# Mutating a minibinder against a Thermotogae heavy metal transport/detoxification protein

Target sequence: MKIWIDGMSCEHCRKRVERQLEMLEEVRKVSVDLDSGIAFLSGAGLTPDRIVEAIKNAGYEVKEIEED

Starting binder sequence: SIHLRKLLAKAAAVSTEAELMDMFDDIRDLVEQGKLSQKDVERIFAALDKAIKRNQPEKYEEYSEIMDRNGDIIMDLVLRLNQ

Computed backbone of the complex, before any changes:
């Protein structure tokens, strides 16, 4: 699953998003790339709504989600 | 904003833990006064990370932990004030 995130521009900001996504029990791996603004997730039972909420709680907005 | 430019210049010179903590005090005060946006804060954080890598590469991990704790406090404040 690929997620385009708007507004993320610092290493602390990247880590903040990463931590919020890692807290989701269905997520097994997270990789957040600051330069592209893309989060890469893998896991079982990933739901777009929970992922959007987690990113919003970190302080950012989701632009687009590409599911497998 | 004159506040953003001042803090960006100050951030570039940060090389001690005391200076880093003083930066977070300044950022927090200006956020509370509504004088820094979320985007402003993120630019200052990016400048601090770059300055720590340049000025204290041997202590980067230690200072990164300080950045993470205080950065979360400030970002939570920013988000709360945008409510």
């Amino acid at each position: 699953m690929k997620i385009w995130i708007d507004g993320m521009s610092c290493e602390h900001c990247r880590k903040r998003v990463e931590r919020q996504l890692e807290m989701l029990e269905e997520v097994r791996k997270v990789s957040v790339d600051l330069d592209s603004g893309i989060a890469f997730l893998s896991g079982a039972g990933l739901t777009p709504d929970r992922i959007v909420e987690a990113i919003k709680n970190a302080g950012y907005e989701v632009k687009e989600i590409e599911e497998d | 904003s004159i506040h953003l430019r001042k803090l960006l210049a100050k951030a570039a010179a940060v090389s001690t833990e005391a200076e880093l903590m003083d930066m977070f005090d300044d950022i927090r005060d200006l956020v509370e006064q509504g004088k820094l946006s979320q985007k402003d804060v993120e630019r200052i954080f990016a400048a601090l990370d770059k300055a720590i890598k340049r000025n204290q590469p041997e202590k980067y991990e230690e200072y990164s932990e300080i950045m993470d704790r205080n950065g979360d406090i400030i970002m939570d404040l920013v988000l709360r004030l945008n409510q």

No binding was measured; every structure and outcome here came from computational prediction.

## The face of helix 4

Design 1 introduced G71F, and its predicted affinity rose far above that of the starting binder. Gly71, on the binder's helix 4, had hardly reached the target's His12, whereas Phe71 lay against Cys10, His12, Cys13 and Arg16. The ring probably filled space that glycine had left empty. Nearby, the binder's Asp49 and Met67 picked up contacts with His12, while its Asp72 lost hydrogen bonds to that residue and its Phe45 left Cys10. This became the running best.

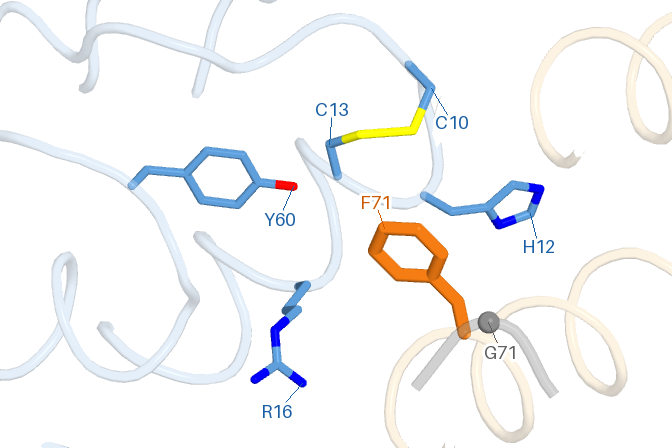
G71F with target Cys10, His12, Cys13, Arg16 and Tyr60; close-ups show the old side chain in gray, the new one in orange and target residues in blue. Throughout, dashed lines are the polar contacts of just the one model drawn; the description keeps to bonds found in a majority of the models.

With D76I included, design 2 was expected to underperform the running best. The binder's Asp76 had formed a salt bridge with the target's Arg16, which isoleucine only grazed. Losing that charge pairing was the likely cost.

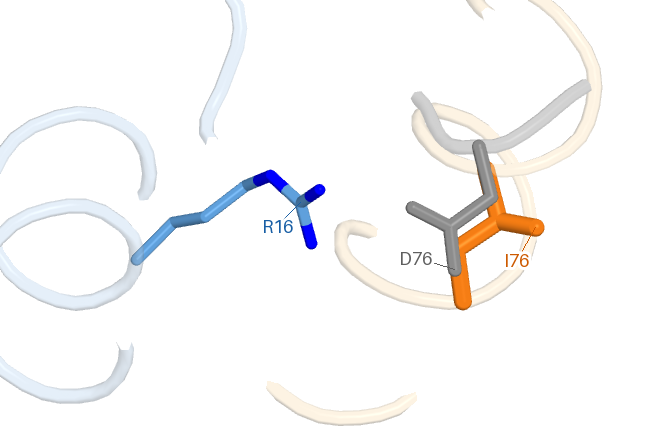
D76I beside target Arg16.

When D72N+M75E went into design 3, predicted affinity fell. The binder's Asp72 had made salt bridges to the target's Arg16 and Arg19; neutral Asn72 managed only a hydrogen bond to Arg16. Glu75 rested on Arg16 as methionine had and added a hydrogen bond to the target's Tyr60, but other contacts with His12 and Lys15 disappeared. The lost salt bridges were a plausible cause, although the mutations were not tried separately.

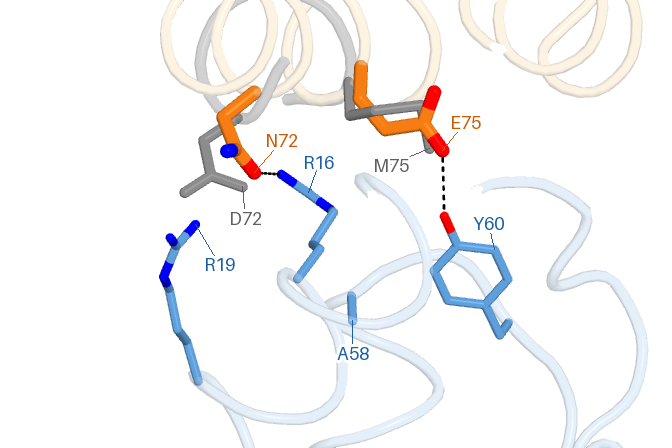
D72N+M75E with target Arg16, Arg19, Ala58 and Tyr60.

## The target's loops and Arg16

For design 4, the calculations indicated that E42M disfavored complex formation. Glu42, on the binder's helix 3, had hydrogen-bonded to the target's Ser9 and Tyr60. Methionine preserved the packing against Cys13 and Tyr60 but made neither bond, suggesting that this site needed a polar tip as well as a long side chain.

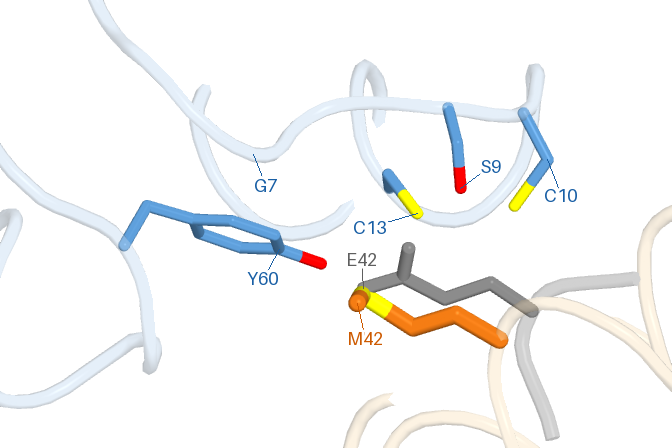
E42M with target Ser9, Cys10, Cys13 and Tyr60.

Design 5 carried D76R, which impaired modelled binding. The binder's salt bridge to the target's Arg16 gave way to two positive charges close together. With both a hydrophobic and a basic replacement falling short, position 76 appeared to prefer an acid.

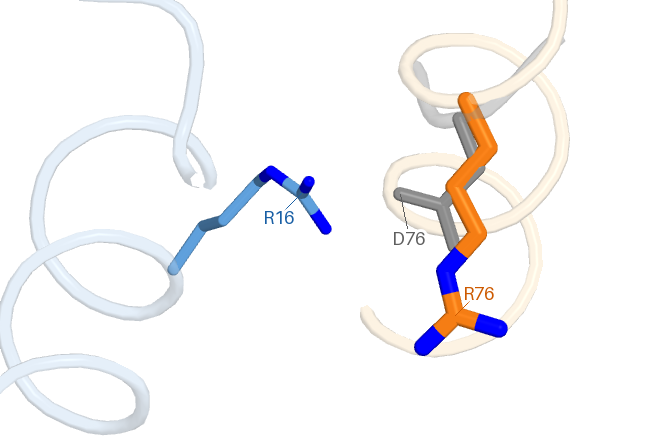
D76R beside target Arg16.

In design 6, A46N gave a predicted interface better than that of the running best. Ala46, on the binder's helix 3, had only brushed the target's Cys10. Asparagine settled against it and hydrogen-bonded to the backbone of Ser9. Loops often leave backbone groups available, and the small amide seemed well placed to use one. A46N was carried forward with G71F.

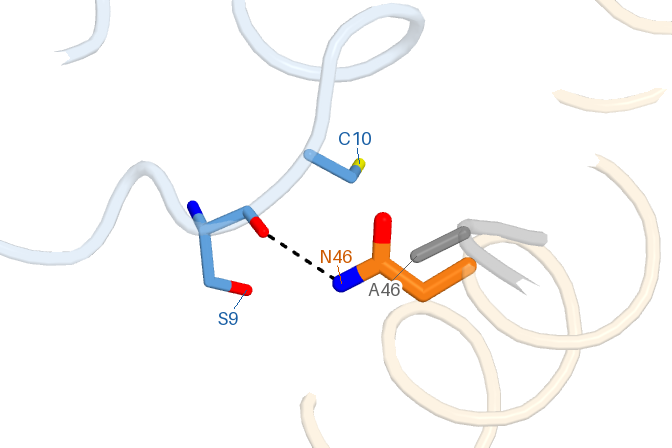
A46N with target Ser9 and Cys10.

## Around the target's His12

The predicted affinity of design 7, the M67N variant, sank far below the running best. The binder's Met67 had leaned on the target's His12, which the shorter asparagine scarcely reached. Binder residues Phe45 and Asp49 also lost hold of His12, and Asn46 lost its bond to Ser9. Methionine's long, flexible, nonpolar chain may have helped seat the histidine among these neighbors.

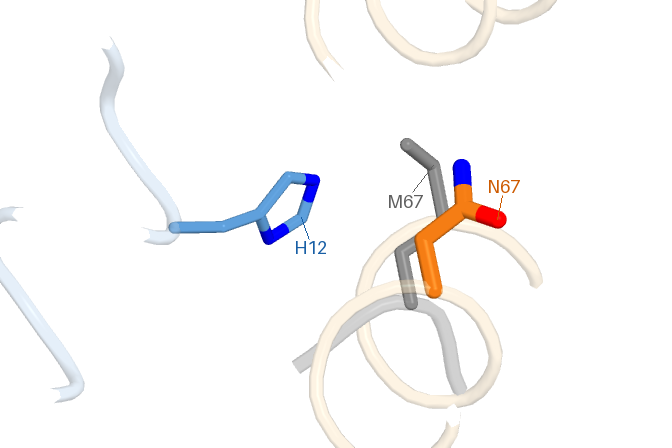
M67N beside target His12.

Design 8, containing D68F, was expected to bind far more weakly than the running best. The binder's Asp68 had both hydrogen-bonded to the target's His12 and formed a salt bridge with Lys15. Phenylalanine lay against Lys15 and Arg19 but supplied neither polar interaction, and the binder's Asp49 lost its bond to His12 too. Packing apparently could not replace the carboxylate.

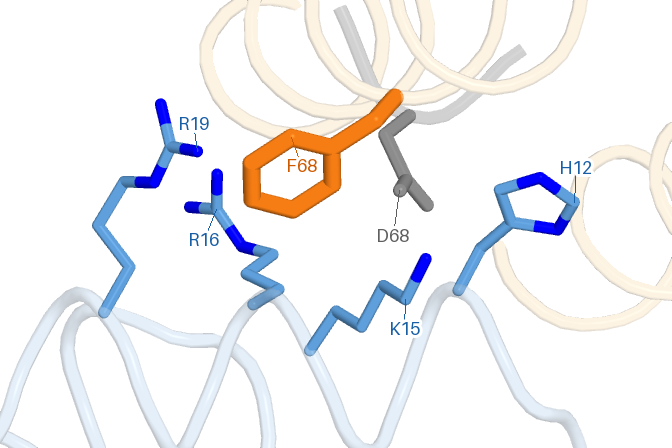
D68F with target His12, Lys15, Arg16 and Arg19.

Putting F45L+V78I into design 9 raised predicted affinity. The binder's Leu45 packed on the target's His12 as phenylalanine had, and position 78 had no lasting target contact with either side chain. The binder's Asp49 gained packing on His12, while its Glu42 and Phe71 lost packing on Tyr60 and Cys10, respectively. These shifts did not clearly explain the gain, and neither mutation could be credited alone. Both joined the running best.

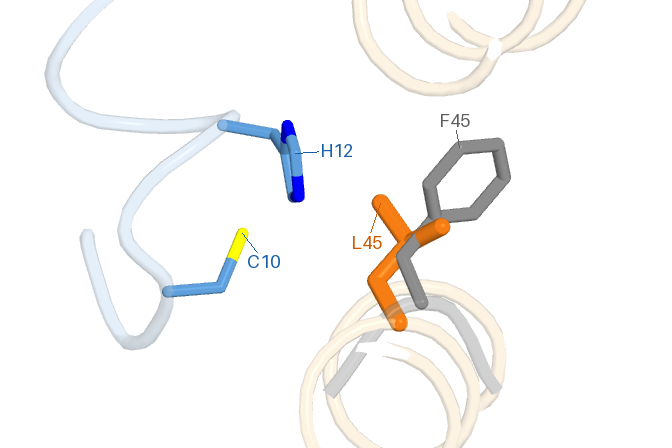
F45L with target Cys10 and His12.

For design 10, the calculations indicated that F71I strongly disfavored the complex. The binder's Phe71 had covered the target's His12, Cys13 and Arg16; isoleucine just skimmed the first two. New packing elsewhere on Cys10 and Tyr60 did not compensate. Hydrophobicity alone seemed insufficient without the reach and flat face of the ring.

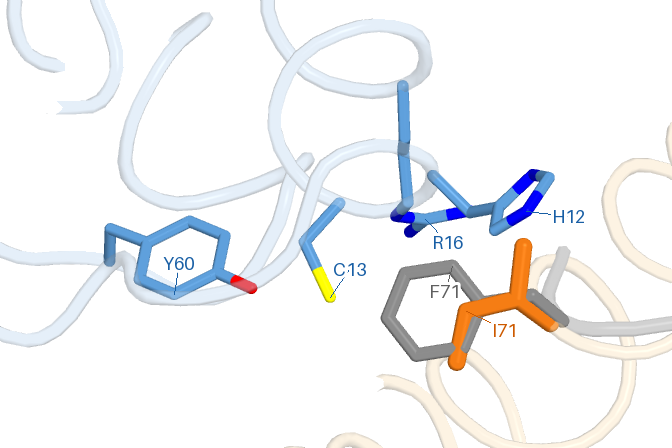
F71I with target His12, Cys13, Arg16 and Tyr60.

## The target's basic helix and adjoining loop

Design 11 combined L45N+D72Y, which severely impaired modelled binding. The binder's Leu45 had packed on the target's His12, and its Asp72 had paired with Arg16 and Arg19. The variant could not be placed reliably on the target, so no new contacts could be assigned. Removing a nonpolar contact, removing a charge, or both might have been responsible.

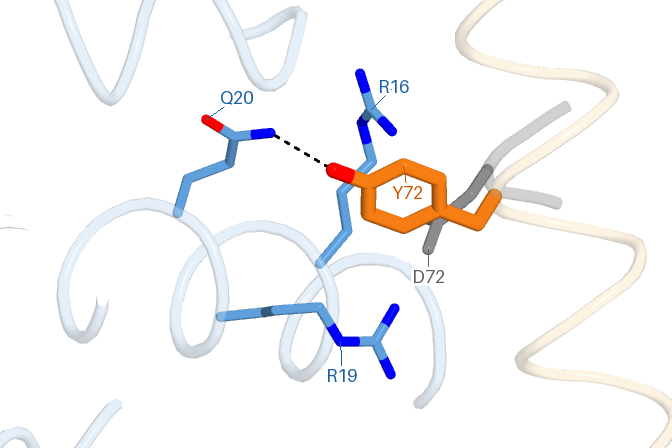
D72Y with target Arg16, Arg19 and Gln20.

With N46H+D68F, the predicted interface of design 12 was far worse than that of the running best. The binder's His46 lost asparagine's bond to the target's Ser9 backbone and made only glancing contact with that loop. Phe68 touched Lys15 but again lacked the salt bridge and the His12 hydrogen bond. Because D68F had already been very costly alone, the effect of N46H remained unclear.

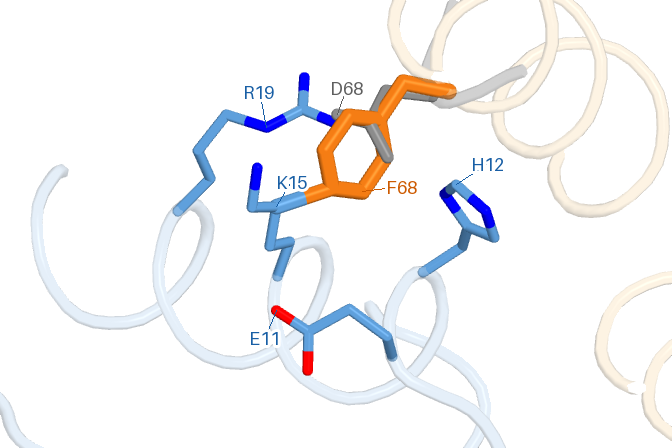
D68F with target Glu11, His12, Lys15 and Arg19.

The D68L variant, design 13, dropped far below the running best in predicted affinity. The binder's Leu68 packed on the target's His12, Lys15 and Arg19, and its Ser64 gained hydrogen bonds to His12. However, aspartate's polar interactions were gone, and binder residues Leu45 and Asp49 lost contact with His12. Aromatic and aliphatic replacements had now fared alike, pointing to a need for the carboxylate.

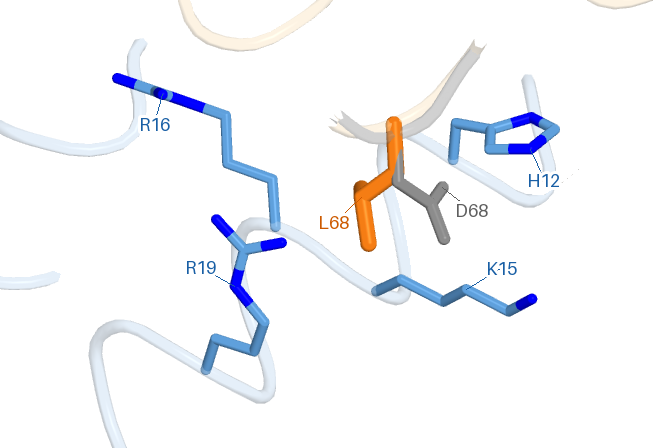
D68L with target His12, Lys15, Arg16 and Arg19.

## Beside the target's Cys10 and His12

With F71G, design 14 was expected to fall far short of the running best. Restoring the binder's original glycine removed the packing on the target's Cys13 and Arg16 and left only a faint touch on His12. The ring evidently still mattered after the intervening mutations.

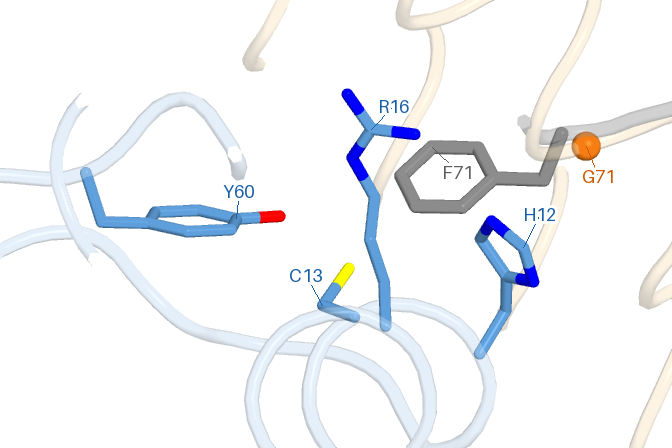
F71G with target His12, Cys13, Arg16 and Tyr60.

When N46D+I66M went into design 15, predicted affinity fell. The binder's Asp46 lost the hydrogen bond to the target's Ser9 backbone and most of its contact with Cys10, while position 66 made no consistent target contact before or after. Aspartate resembles asparagine in shape but lacks its hydrogen-bond donor. That could explain the decline, though an indirect effect of I66M was not excluded.

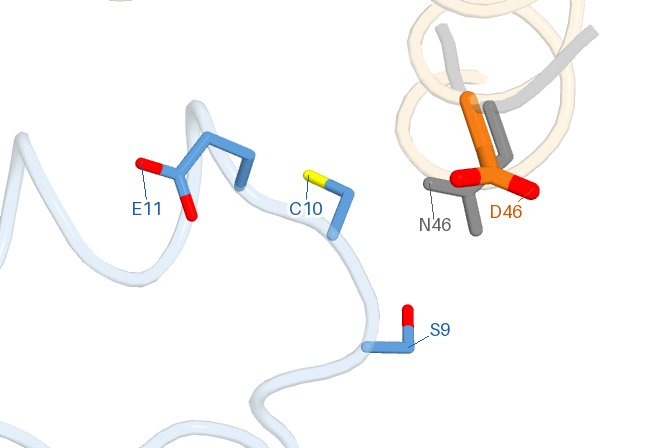
N46D with target Ser9, Cys10 and Glu11.

For design 16, the calculations indicated that M67H strongly disfavored complex formation. The binder's His67 kept methionine's contact with the target's His12 and added a hydrogen bond to it. Yet binder residues Leu45 and Asp49 stopped packing on His12, and Glu42 stopped packing on Cys10. As with asparagine, a polar replacement seemed to unsettle the surrounding contacts.

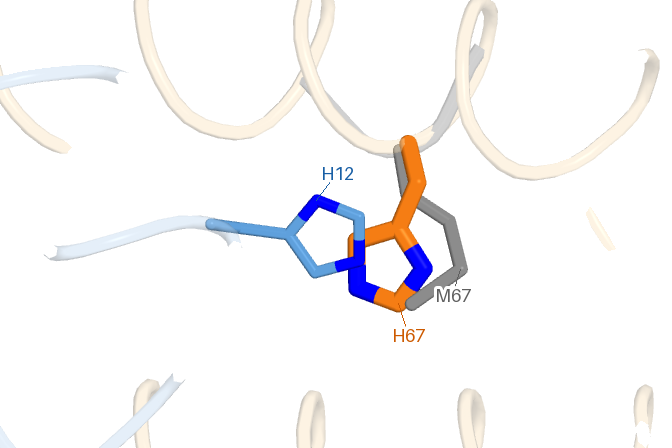
M67H beside target His12.

## What the predictions favored

The overall best was design 9, carrying F45L+A46N+G71F+V78I. It had a confidently modelled interface and was predicted to bind far better than the starting binder.

Final binder sequence: SIHLRKLLAKAAAVSTEAELMDMFDDIRDLVEQGKLSQKDVERILNALDKAIKRNQPEKYEEYSEIMDRNFDIIMDLILRLNQ

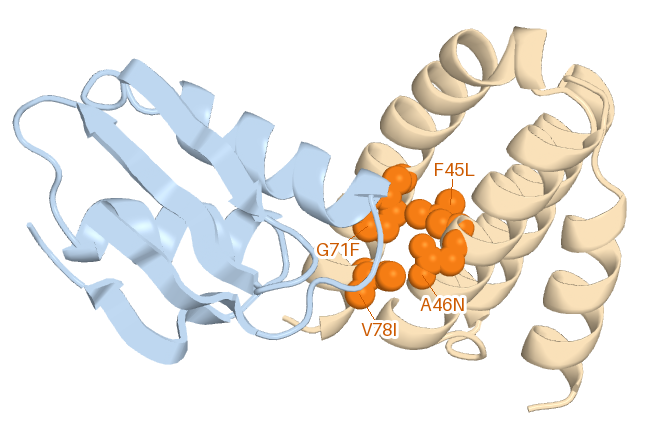
The whole final complex, with the target in pale blue, the binder in pale orange and side chains that differ from the start as orange spheres.

The predictions favored a binder that surrounded the target's His12. Phenylalanine at binder position 71 spanned His12, Cys13 and Arg16, while Met67 and Leu45 supplied nonpolar packing and Asp49 a hydrogen bond. Leucine's advantage was seen only together with V78I.

Along the target's basic helix, they favored acids on the binder: Asp68 for His12 and Lys15, Asp76 for Arg16 and, on less direct evidence, Asp72 for Arg16 and Arg19. At the target's loops, they favored hydrogen-bonding side chains, with the binder's Glu42 reaching Ser9 and Tyr60 and its Asn46 reaching the Ser9 backbone.

The binder changes to avoid were glycine or isoleucine at 71, polar replacements for Met67, hydrophobic residues at 42, 68 or 76, and a positive charge facing the target's Arg16. Added packing or a new hydrogen bond did not pay in the predictions when it displaced these interactions.